User: The target is subunit F of the V-type proton ATPase from Neurospora crassa: MATSQADARDRQFLAVIGDEDSVTGLLLAGIGHVTAPPDSQKNFLVVDNKTDNAAIEAAFDRFTTERKDIGIVLINQHIADRIRHRVDTHTAAFPTVLEIPSKDHPYDPEKDSVLRRVRRLFGE

The starting nanobody is: QLQLVESGGGLVQAGGSLRLSCTASGSANLMGWFRQGPGKEREFVAVIIVAQGVTYYVDSVKGRFTISRDNAKNTLYLQMNSLKSEDTAVYYCAAVSLPDTGSRYWGKGTRVTVSS

In silico complex, binder last:
Amino acid sequence: MATSQADARDRQFLAVIGDEDSVTGLLLAGIGHVTAPPDSQKNFLVVDNKTDNAAIEAAFDRFTTERKDIGIVLINQHIADRIRHRVDTHTAAFPTVLEIPSKDHPYDPEKDSVLRRVRRLFGE
Amino acid sequence: QLQLVESGGGLVQAGGSLRLSCTASGSANLMGWFRQGPGKEREFVAVIIVAQGVTYYVDSVKGRFTISRDNAKNTLYLQMNSLKSEDTAVYYCAAVSLPDTGSRYWGKGTRVTVSS
């Protein structure tokens, strides 16, 4: 089957939905970013005890659906669990959603479809 | 244009080990290995999220293969231990690099043959 001709174009940015430690680590690696003016937007959401599920869902929808320039979304697995229905119904190859562990919440491979998502990202 | 060059393939006896290398010409966000055995479709083997160091493996290689990266050399490795005849394949390095508009990149492949 031929790969999609337009699905990766202009998806230059990586977005992160994660706890403070995960987001801080990625910002120090130069990944989380604010887009260029005039409509600067943060490519990350820091989730803490006070962040409700609606805010997480809104950020996820923004990064996966409203934004057309995000190619990869990283989300802590324990945060993805809070919005599991949204994460699991996102099947498009771009942006690719990858669930990652956090310092205090180890990764559970039984809950994650990362292999399916990676295969889809590479046209498999 | 990100270029990926694999090396380290060869002939090895079952139970043996082999280390594959993939040198990238630039930065990547995601790097991994795929393989295509004789008469089979290409299949996922392992992937690493470069910034986080997080790794994922297909079940058939867990505990036997280890993906790793040397950031200073911009080189991806696949350490393959306890090799089996079903591991015989052409192994491809693959990457996604968002600075290059999220394009998917593939190496030319390196052949691994596991004899009994």

How does it sit on the target?

Advisor: All structures and binding effects here are computed predictions, not measurements. Numbering is sequential along each chain, not an antibody scheme.

The binder's Phe34, Phe44, Val47, Val96, Arg104 and Trp106 gather around the target helix bearing Leu115, Val118, Leu121 and Phe122, and its Arg42 forms a salt bridge with target Glu124. Binder Leu30, Tyr56 and Leu98 reach the target's strands.

User: What does Asn29His do in the binder's CDR1 loop?

Advisor: It ranks worse, so the start remains the current lead. Asn29 only grazes target Leu14 and Ile72, and the histidine variant has no reliable pose. Such light contacts do not explain the loss.

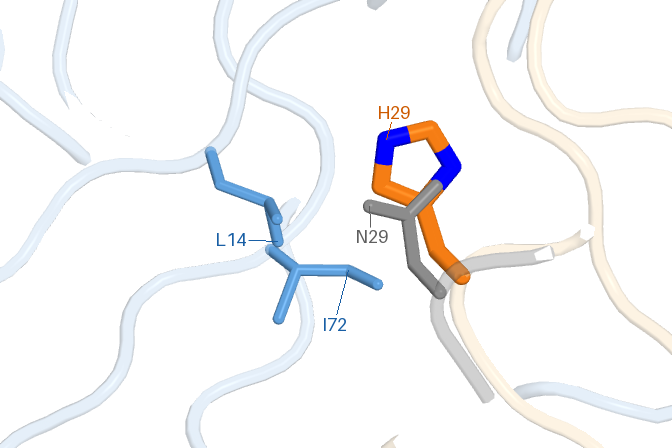
Asn29His near target Leu14 and Ile72, with the old side chain gray, the new one orange and target residues blue. These views use one predicted model apiece and draw its polar contacts as dashes; some don't hold up in repeat predictions, and the text doesn't count them.

User: And Arg104Asn, in CDR3?

Advisor: It is predicted to destabilize the complex greatly and is dropped. Arg104 rests against target Phe94 and Phe122 and hydrogen-bonds to the backbone of Leu121. Asparagine, short and neutral, may not reach them, though the variant's placement is uncertain.

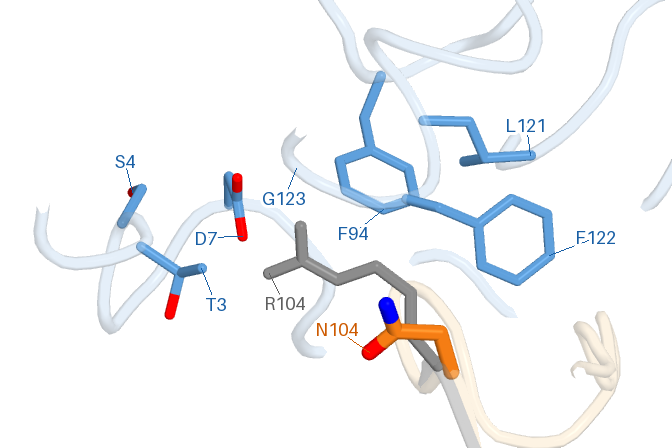
Arg104Asn overlaid on the earlier pose, with target Phe94, Leu121 and Phe122.

User: What about Arg104Lys?

Advisor: It ranks about the same, and arginine stays. Lysine still meets target Phe122 but lacks the Phe94 contact and the Leu121 hydrogen bond. A long, positive side chain may therefore matter more than either interaction.

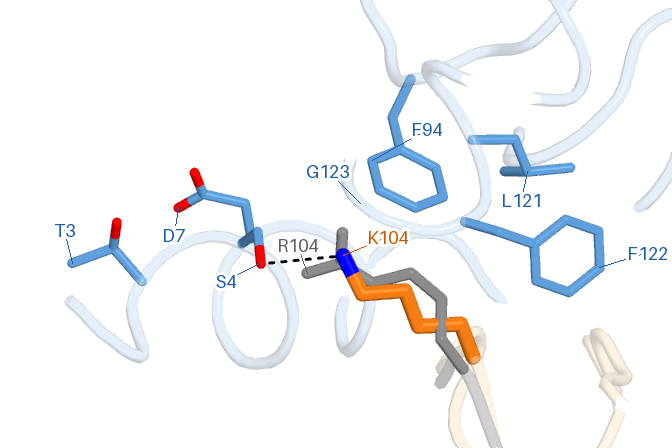
Arg104Lys beside target Phe94, Leu121 and Phe122.

User: How does Thr101Glu fare in the same loop?

Advisor: Predicted binding is essentially unchanged, and the substitution is not kept. Thr101 skims the target from Arg9 to Gln12, while glutamate lies against Arg9. Bringing these opposite charges together yields no evident benefit.

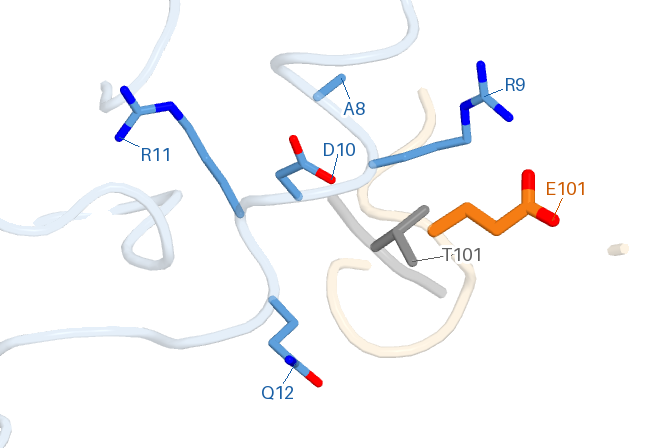
Thr101Glu beside target Ala8 through Gln12.

User: What happens with Tyr56Pro, at the edge of CDR2?

Advisor: It is predicted to impair binding severely, so tyrosine stays. Tyr56 hydrogen-bonds to the backbone of target Glu99 and nestles against Tyr107 and Val114. The variant cannot be placed reliably. Proline cannot donate that bond and may also distort the binder's backbone.

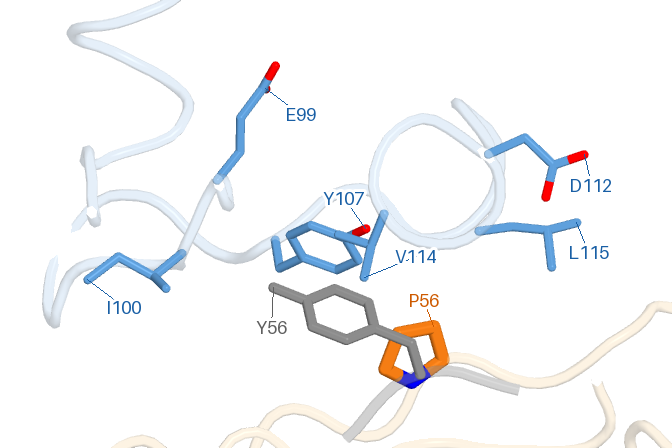
Tyr56Pro with target Glu99, Tyr107 and Val114.

User: And Arg104Phe?

Advisor: It ranks far worse and is set aside. A ring might seem suited to arginine's place beside target Phe94 and Phe122, yet no dependable pose emerges. Hydrophobic bulk apparently cannot replace a flexible, charged chain.

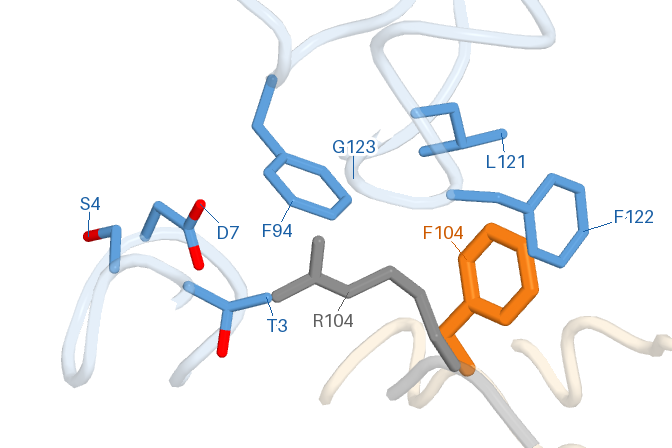
Arg104Phe overlaid on the earlier pose, with target Phe94 and Phe122.

User: What does Tyr56Asn do?

Advisor: It is predicted to destabilize the complex sharply, leaving the current lead unchanged. The pose is uncertain, but asparagine is probably too short to reach target Glu99 and, like proline, lacks an aromatic face for Tyr107 and Val114.

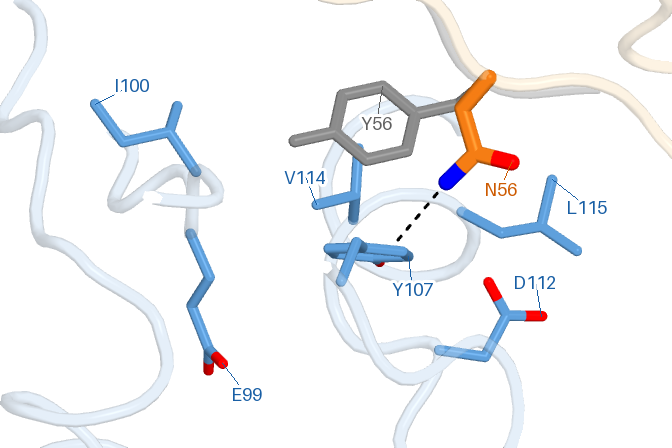
Tyr56Asn with target Glu99, Tyr107 and Val114.

User: How about Arg104Val?

Advisor: It ranks far worse and is not kept. Arginine's contacts with target Phe94, Leu121 and Phe122 give way to an unresolved pose. Short, branched valine presumably lacks the necessary reach and charge.

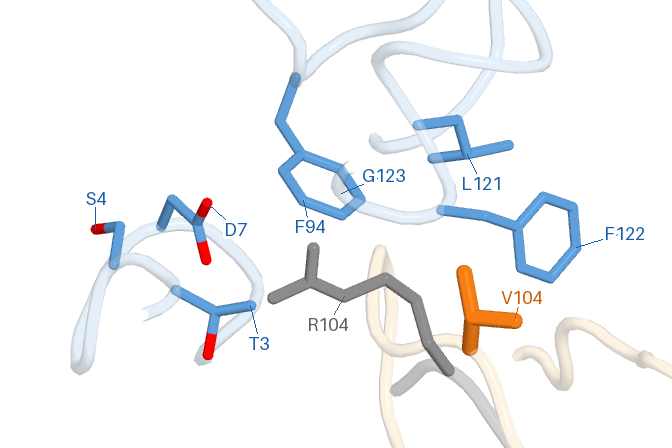
Arg104Val overlaid on the earlier pose, with target Phe94, Leu121 and Phe122.

User: And Arg104His?

Advisor: It is predicted to impair binding greatly, so the start still leads. No trustworthy pose shows histidine's contacts. Being shorter and mostly uncharged at neutral pH, it probably cannot imitate arginine beside target Phe122 as lysine does.

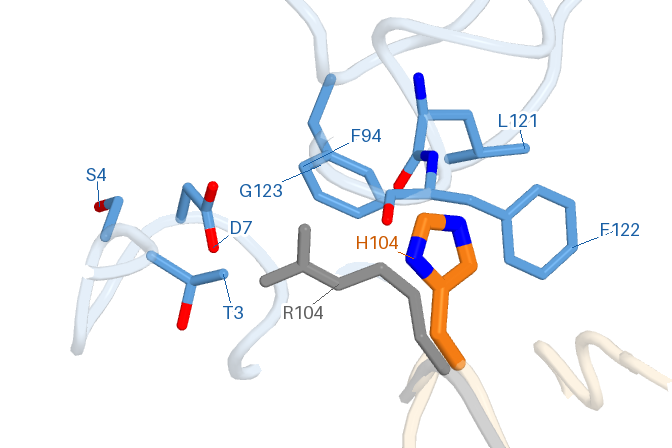
Arg104His overlaid on the earlier pose, with target Phe94 and Phe122.

User: What about Gly102Leu, also in CDR3?

Advisor: It is predicted to stabilize the complex and becomes the current lead. Glycine merely brushes target Ala8. Leucine settles against Ala8, Gly71, Phe94 and Leu121, and its backbone hydrogen-bonds to that of target Arg11. Filling this largely nonpolar space plausibly explains the gain.

Elsewhere, binder Leu30, Phe44 and Val47 gain contacts with target Leu121, Arg119 and Phe122 respectively, while binder Arg104 loses target Phe94.

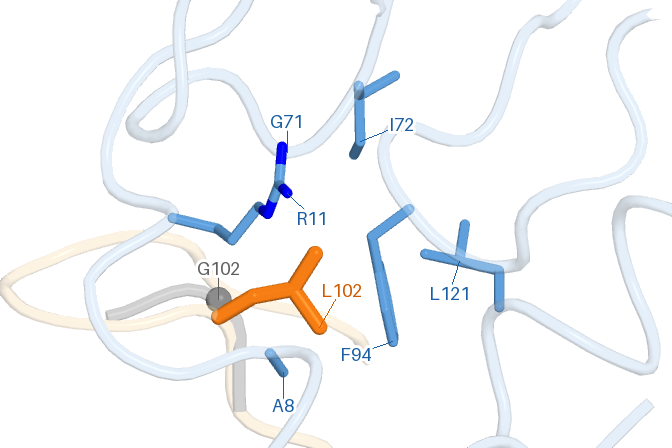
Gly102Leu among target Ala8, Arg11, Gly71, Phe94 and Leu121.

User: What does Thr101Gly do on that background?

Advisor: It ranks better and is carried forward with Leu102. In the preceding lead, Thr101 hydrogen-bonds to the backbone of target Ala8 and Asp10, whereas glycine hardly touches that stretch. However, the binder's backbone gains hydrogen bonds from Pro99 to target Gln12 and from Leu102 to target Ala8. Glycine's flexibility may let its neighbors fit more closely.

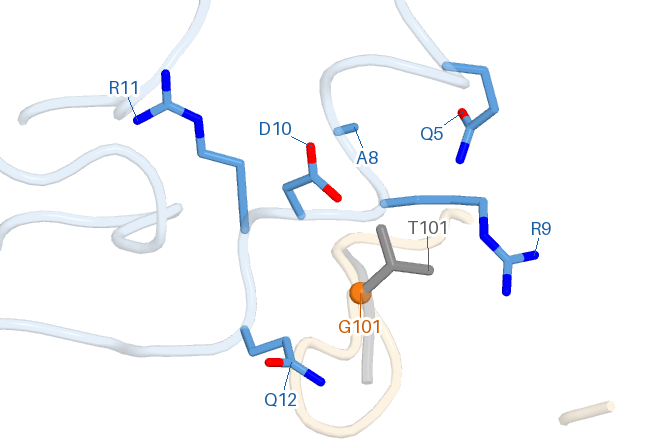
Thr101Gly beside target Ala8, Asp10 and Gln12.

User: And Leu30Asn, in CDR1?

Advisor: It is predicted to destabilize the complex severely, so leucine stays. In the current lead, Leu30 presses against target Leu121 and Phe122. The variant has no reliable placement, and a polar amide probably suits this greasy patch poorly.

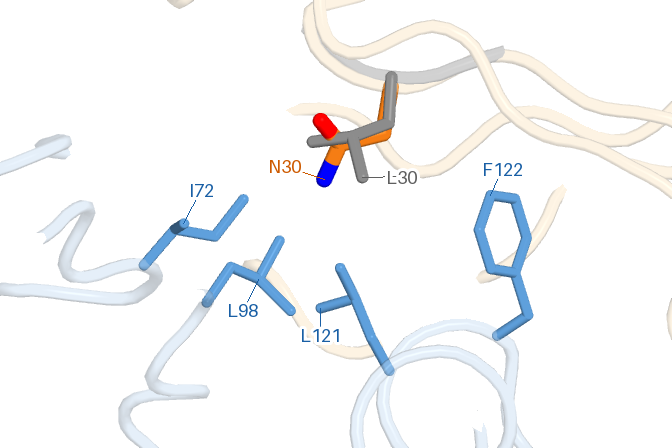
Leu30Asn overlaid on the earlier pose, with target Leu121 and Phe122.

User: How does Gly101Asp fare?

Advisor: It ranks far worse and is dropped. Glycine lightly touches target Ala8, Arg9, Arg11 and Gln12, while aspartate leaves the pose in doubt. Despite the nearby arginines, its side chain may disrupt the loop's backbone fit.

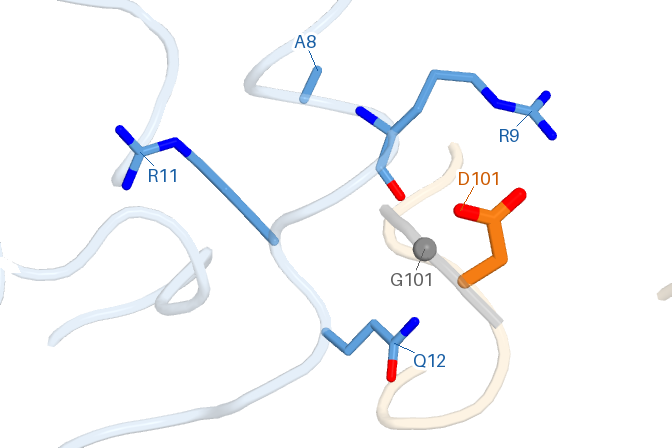
Gly101Asp near target Ala8, Arg9, Arg11 and Gln12.

User: And Gly101Glu?

Advisor: It is predicted to impair binding greatly, so glycine stays. No convincing pose replaces glycine's light contacts around target Arg9. Glutamate is tolerated beside Gly102 in the starting design, which suggests that the loop becomes less accommodating once Leu102 is seated.

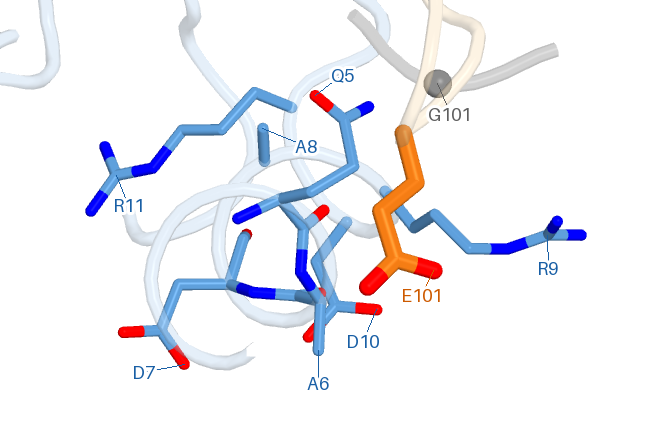
Gly101Glu overlaid on the earlier pose, with target Gln5 through Arg11.

User: What about Gln52Ile, in CDR2?

Advisor: It is predicted to improve binding and joins the current lead. Gln52 contacts target Leu26 and Leu74, while isoleucine keeps only Leu26, and binder Val54 loses target Ile100. The contacts alone do not explain the gain, though a nonpolar side chain may be easier to bury here than an amide.

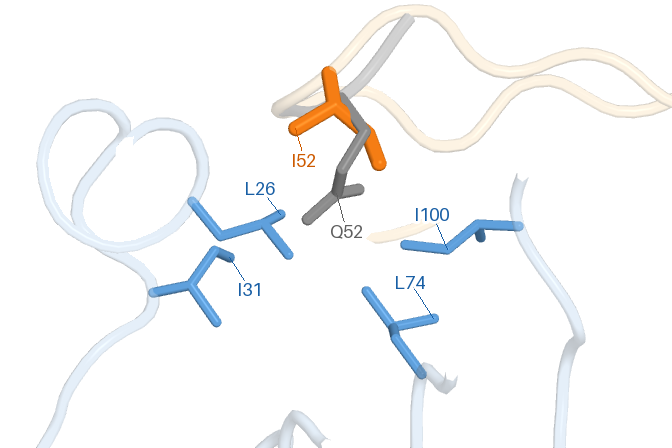
Gln52Ile with target Leu26, Ile31, Leu74 and Ile100.

User: What does Leu102Asn do?

Advisor: It ranks far worse and is not kept. Leu102 lies against target Phe94 and makes backbone hydrogen bonds with Ala8 and Arg11, whereas asparagine holds no lasting contact. Binder Val47 loses target Val118 and Phe122, binder Leu30 shifts from target Leu121 to Ile72 and Leu98, and binder Ile49 also picks up target Leu98. Leucine's hydrophobic side chain probably anchors the loop so that its backbone can pair.

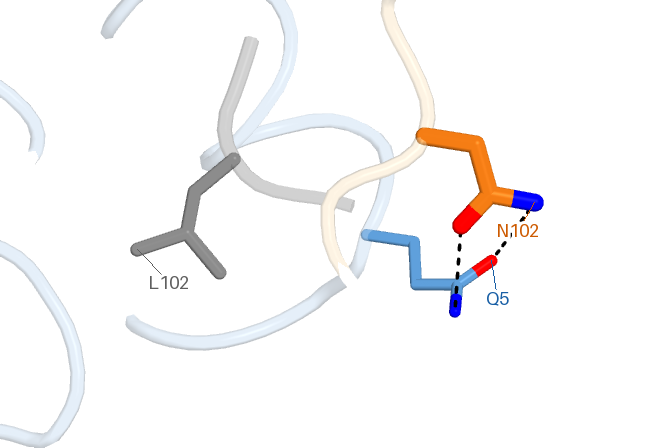
Leu102Asn near target Gln5, with the old binder overlaid on the new pose.

User: Which design ranks best overall?

Advisor: The Gln52Ile/Thr101Gly/Gly102Leu variant, which ranks far better than the start and has a confidently predicted interface: QLQLVESGGGLVQAGGSLRLSCTASGSANLMGWFRQGPGKEREFVAVIIVAIGVTYYVDSVKGRFTISRDNAKNTLYLQMNSLKSEDTAVYYCAAVSLPDGLSRYWGKGTRVTVSS

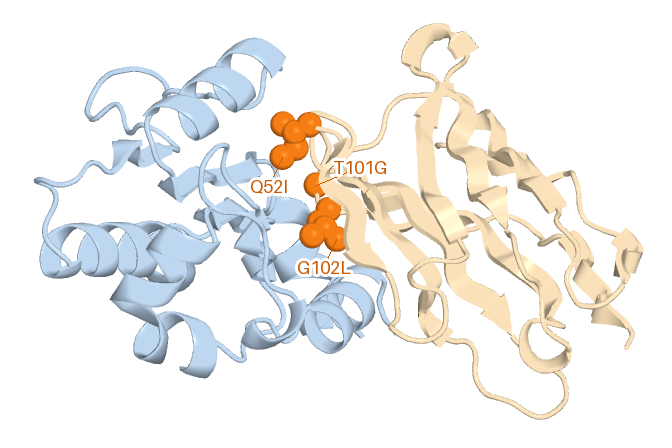
The final complex, with the target pale blue, the binder pale orange and the Gln52Ile/Thr101Gly/Gly102Leu side chains as orange spheres.

User: What does this target want from a binder?

Advisor: The predictions favor hydrophobic cover for the target helix around Leu121 and Phe122, including leucine at binder position 30. Binder Phe34, Phe44, Val47 and Val96 share that helix, and Arg42 pairs with target Glu124, although no variant tests them.

They also favor tyrosine at binder position 56, reaching the backbone of target Glu99, isoleucine at 52 against target Leu26, and a long, positive arginine or lysine at 104. In CDR3, leucine at 102 meets target Phe94, and glycine at 101 appears to help the neighboring backbone form hydrogen bonds.

They disfavor histidine at 29, polar asparagine at 30 or 102, proline or asparagine at 56, short or aromatic side chains at 104, and acidic ones at 101 once Leu102 is present.